Scientist: The target is proteasome assembly chaperone 1 (psmG1) from Dictyostelium discoideum: MFGFEIQPVRSRNWEIEEEEDQEVVSVEIPKPSISFVNDNYKLEFNNNNDTPFNIIVSTNGSPSIFVKGCFESNQFDEIADISYSDIKPLKTTNTNTVLNNKCTVYRHKIEKSMIFITVQYDLPSERCFGFTELVLNTFKNVSQVLVLDKILNTHYLSQNYTHPIPPFTRAIFNSLFKNDYSLTPLESSNIIENLSASFLTICQVKYIPACSILNLYESHLNIESVQSFTPIVKSIYPQLFNNSSLKQEDITSQFKLMINALNKRNDKGMYM

The starting binder is this nanobody: QVQLQESGGGLVQPGGSLRLSCAASGFTFSHYWMSWVRQAPGEGREWVSTINSDSGSTWYADSVKGRFTIARDNVKNTLYLLMDSLKSDDTAVYYCARYTESGWPLDYWGQGTQVTVSS

How does it sit?

Colleague: Its CDR3 loop lies against target residues including Ser125, Phe129, Ile192 and Thr201. Binder Trp33 and Asn52 meet target Glu133, while binder Trp47 and Trp59 cover target Val205. Numbering is sequential along each chain, without an antibody scheme. Every structure and binding effect we discuss is computed, not measured.

Scientist: What about aspartate in place of His31 in CDR1?

Colleague: The histidine hydrogen-bonds to the backbone of target Val27 and rests on Ile29. The replacement is predicted to diminish binding, and no reliable pose emerges. Aspartate may be a poor match for this acidic stretch of the target.

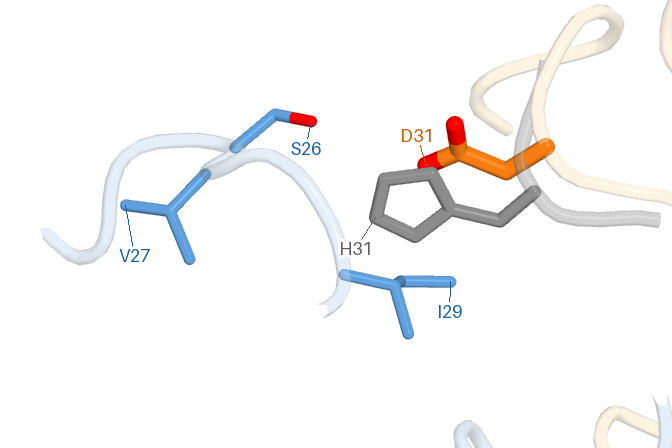
Aspartate in place of binder His31, with the old side chain gray, the new one orange, and target Ser26, Val27 and Ile29 blue. These views use one predicted model apiece and draw its polar contacts as dashes; the discussion ignores those that don't recur across predictions.

Scientist: And arginine in place of that same His31?

Colleague: Predicted affinity is higher, so this becomes the template, the design that further replacements build on. Arginine keeps the contact with target Ile29, although the pose shifts and the hydrogen bond to Val27 goes, as does binder Glu101's bond to target Ser125. Positive charge probably suits the acidic surroundings.

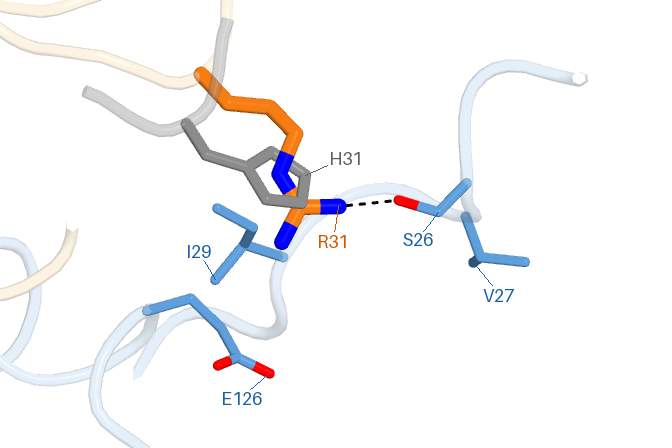
Arginine in place of binder His31, with target Ser26, Val27, Ile29 and Glu126.

Scientist: In CDR3, Tyr99 lies against target Phe129 and Thr201. What does histidine in its place do?

Colleague: The modelled interface deteriorates sharply, leaving the binder's placement uncertain. A smaller, more polar ring may cover that patch poorly.

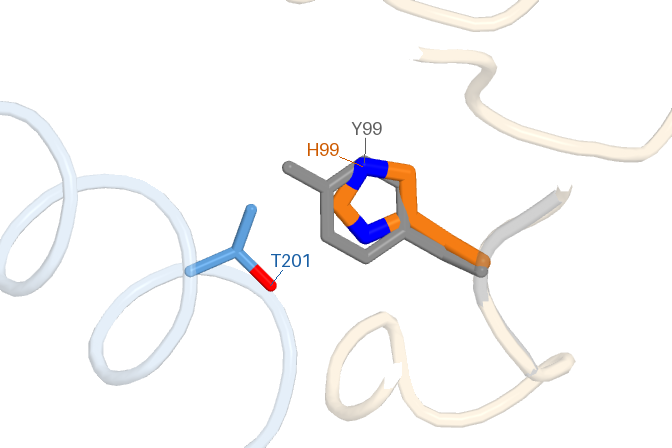
Histidine in place of binder Tyr99, with target Thr201 and the old binder laid onto the new pose.

Scientist: How about phenylalanine in place of Thr50 in CDR2?

Colleague: Threonine only grazes target Val205. This variant is far inferior by the score and has no dependable pose. Possibly there is too little room for a ring.

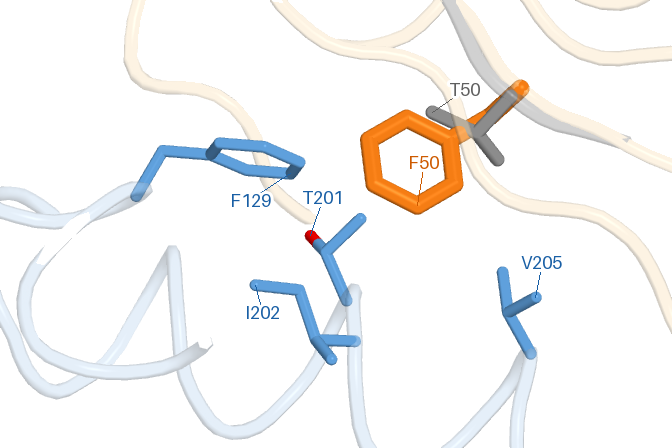
Phenylalanine in place of binder Thr50, with target Phe129, Thr201, Ile202 and Val205 and the old binder superimposed.

Scientist: What happens with glutamine in place of Glu101 in CDR3?

Colleague: The glutamate touches target Ser125 and Glu126, putting two negative charges close together. Predicted affinity is about the same, and the template stays. Glutamine keeps both contacts; in a shifted pose, binder Val2 reaches target Glu18 and binder Arg31 meets target Val25. Removing the repulsion is apparently not enough.

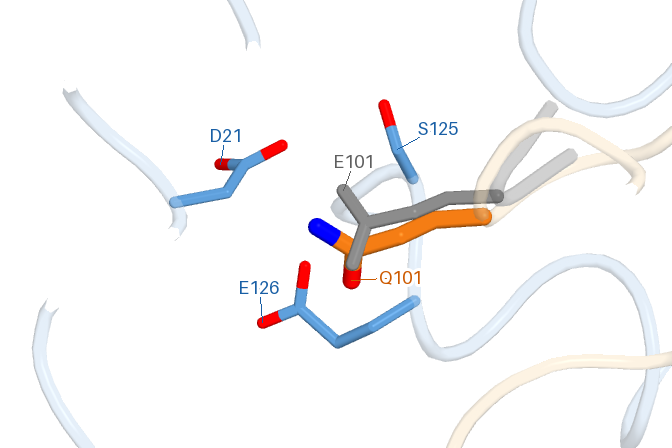
Glutamine in place of binder Glu101, with target Asp21, Ser125 and Glu126.

Scientist: And arginine in place of Glu101, beside that same pair?

Colleague: That is predicted to diminish binding. Yet arginine forms salt bridges with target Asp21 and Glu126, hydrogen-bonds to the backbone of Glu20, and touches Val24 and Ser125. Binder Phe27 and Arg31 gain contacts too. These gains do not explain the result.

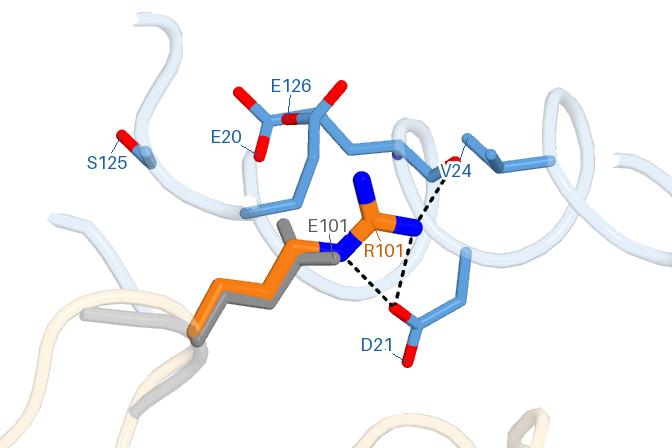
Arginine in place of binder Glu101, with target Glu20, Asp21, Val24, Ser125 and Glu126.

Scientist: What of phenylalanine in place of Tyr99, over target Phe129 and Thr201?

Colleague: Predicted affinity is lower than the template's. The binder sits differently, with the ring still on Thr201 but off Phe129. The hydroxyl may help position the ring, though no hydrogen bond to the target accounts for that.

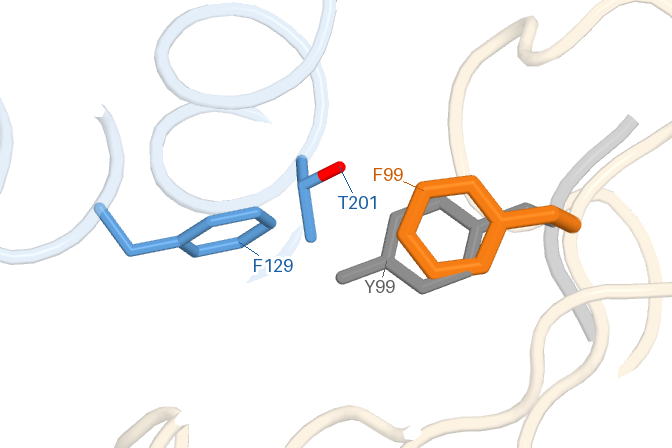
Phenylalanine in place of binder Tyr99, with target Phe129 and Thr201 and the old binder overlaid.

Scientist: How does lysine fare in place of Glu101, next to target Ser125 and Glu126?

Colleague: The modelled interface improves, and Lys101 joins Arg31 in the template. The pose shifts, with lysine touching both neighbours. Reversing the charge plausibly helps, but arginine reverses it too, so lysine's slimmer tip may matter as well.

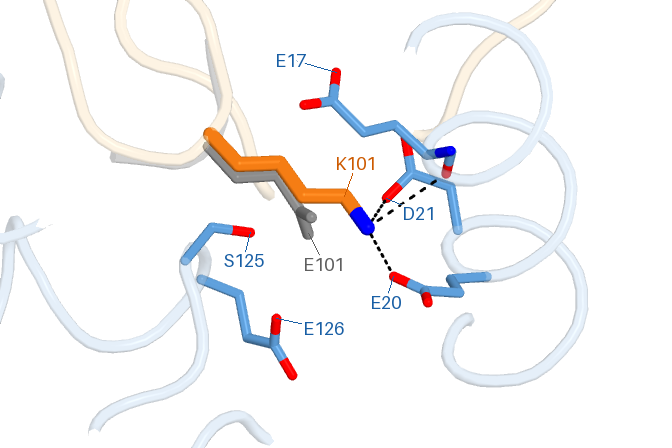
Lysine in place of binder Glu101, with target Glu17, Glu20, Asp21, Ser125 and Glu126.

Scientist: Binder Tyr99 now touches target Phe4 as well as Phe129 and Thr201. What if arginine takes its place?

Colleague: Predicted affinity is much lower, and the pose is unresolved. A flexible, charged side chain probably cannot stand in for a ring on this largely nonpolar patch.

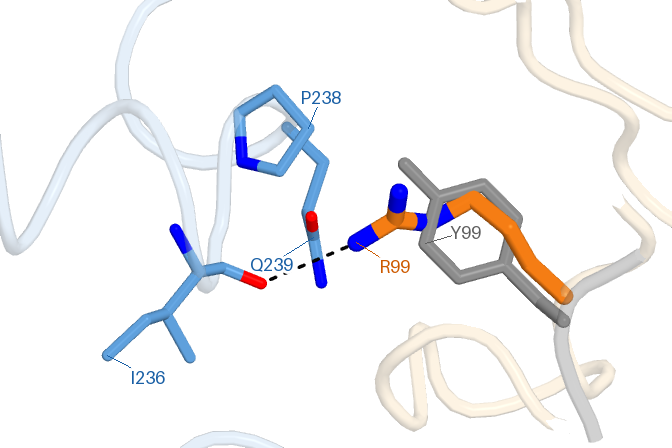
Arginine in place of binder Tyr99, with target Ile236, Pro238 and Gln239 and the old binder superimposed.

Scientist: In CDR2, Trp59 rests on target Val205. What about phenylalanine in its place?

Colleague: The variant is about level by the score, so the template is unchanged. Phenylalanine touches target Val205 and Lys206, and a shift brings binder Gln1 and Val2 to target Glu18. A smaller ring seems sufficient here.

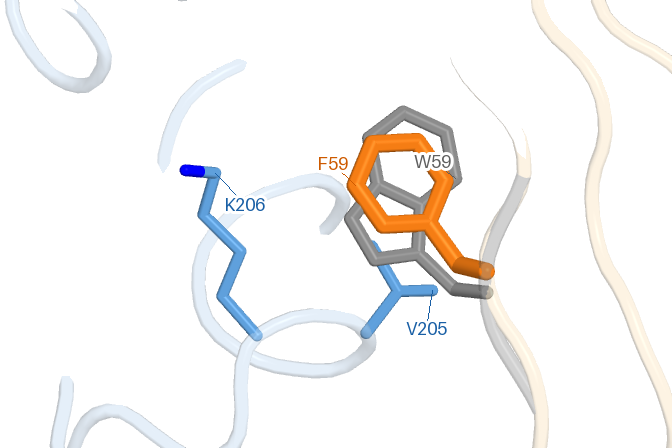
Phenylalanine in place of binder Trp59, with target Val205 and Lys206.

Scientist: And tyrosine in place of Trp59, on the same valine?

Colleague: This is predicted to boost binding, and Tyr59 enters the template. It also touches target Val205 and Lys206, while the pose shifts and binder Ser57 gains a hydrogen bond to target Glu133. The comparison with phenylalanine points to the hydroxyl, perhaps through how the loop settles.

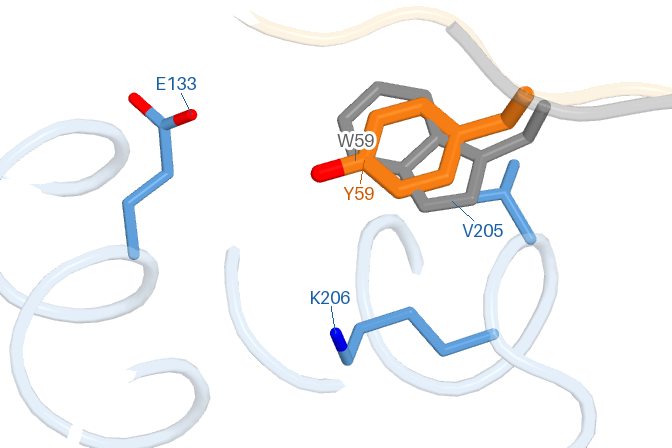
Tyrosine in place of binder Trp59, with target Glu133, Val205 and Lys206.

Scientist: What follows from asparagine in place of Tyr32 in CDR1?

Colleague: The tyrosine lies against target Asp21 and hydrogen-bonds to it. With asparagine, the modelled interface deteriorates greatly. The pose changes and the new residue has no lasting contact with the target, probably because it lacks tyrosine's reach.

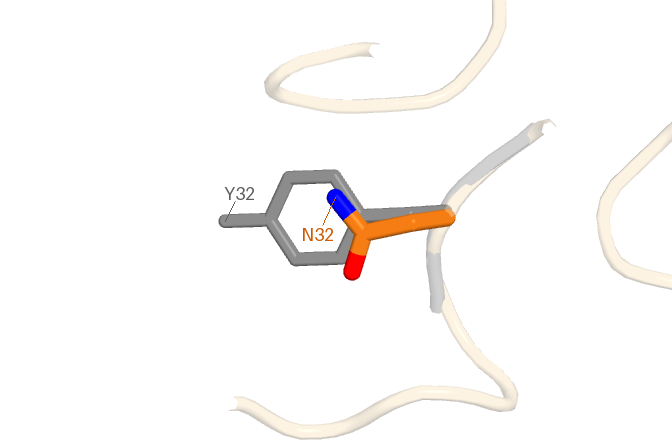
Asparagine in place of binder Tyr32, with the old binder overlaid and no target residue near enough to draw.

Scientist: How about isoleucine in place of Trp104 in CDR3?

Colleague: Tryptophan nestles against target Phe4, Ile172 and Ile192, and its backbone hydrogen-bonds to Thr201. The replacement is predicted to diminish binding severely. In a different pose, isoleucine meets target Asn174 and Ser175 instead. The original patch seems to need a broad ring as well as hydrophobicity.

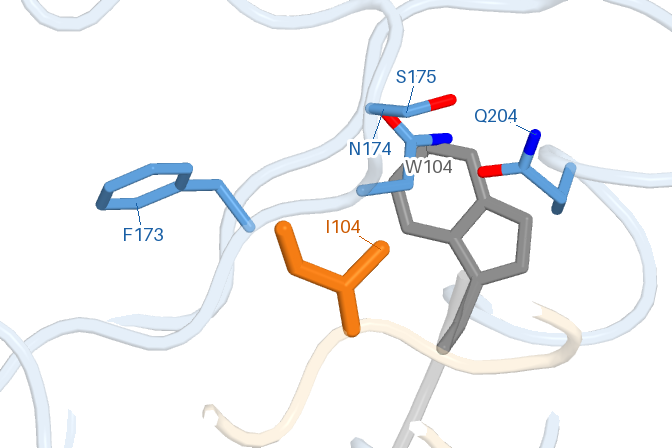
Isoleucine in place of binder Trp104, with target Phe173, Asn174, Ser175 and Gln204 and the old binder superimposed.

Scientist: In CDR2, Asn52 hydrogen-bonds to target Glu133. What does histidine in its place do?

Colleague: By the score, it is far inferior. Histidine keeps that bond, and binder Gln1 and Thr28 gain contacts, but binder Arg31, Tyr32 and Trp47 lose their packing against target Ile29, Asp21 and Tyr207, respectively. The bulkier ring may disturb the fit elsewhere.

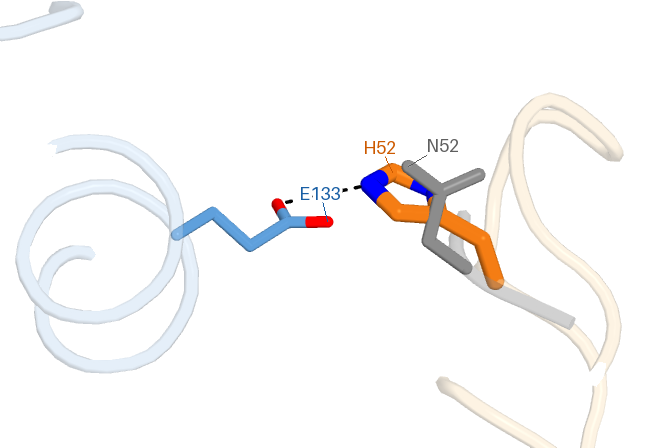
Histidine in place of binder Asn52, with target Glu133.

Scientist: Which design ranks highest overall?

Colleague: The template with Arg31, Tyr59 and Lys101, which has a confidently modelled interface and is far superior to the start by the score: QVQLQESGGGLVQPGGSLRLSCAASGFTFSRYWMSWVRQAPGEGREWVSTINSDSGSTYYADSVKGRFTIARDNVKNTLYLLMDSLKSDDTAVYYCARYTKSGWPLDYWGQGTQVTVSS

In its modelled complex, binder Arg31 hydrogen-bonds to the backbone of target Val24 and Val27, and binder Lys101 forms a salt bridge with target Glu20.

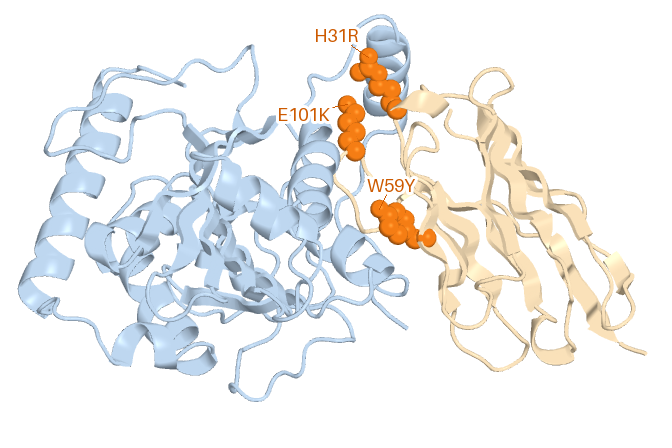
The whole final complex, with the target pale blue, the binder pale orange, and side chains that differ from the start as orange spheres.

Scientist: So what does this target want from a binder?

Colleague: The predictions favor an aromatic core, with binder Tyr99 on target Phe129 and Thr201, and binder Trp104 on target Phe4, Ile172 and Ile192. Binder Trp33, Trp47 and Ser102 also line the interface, though no variant tests them. Around that core, they favor tyrosine at binder position 32 for target Asp21, tyrosine at 59 for target Val205 and Lys206, and compact asparagine at 52 for target Glu133.

Near the acidic surface, they favor particular positive side chains on the binder: arginine at 31 and lysine at 101. They argue against aspartate at 31, a bulky ring at 50 or 52, shrinking 32 or 104, and even the conservative phenylalanine at 99. They also disfavor arginine at 101, where extra salt bridges come with lower predicted affinity.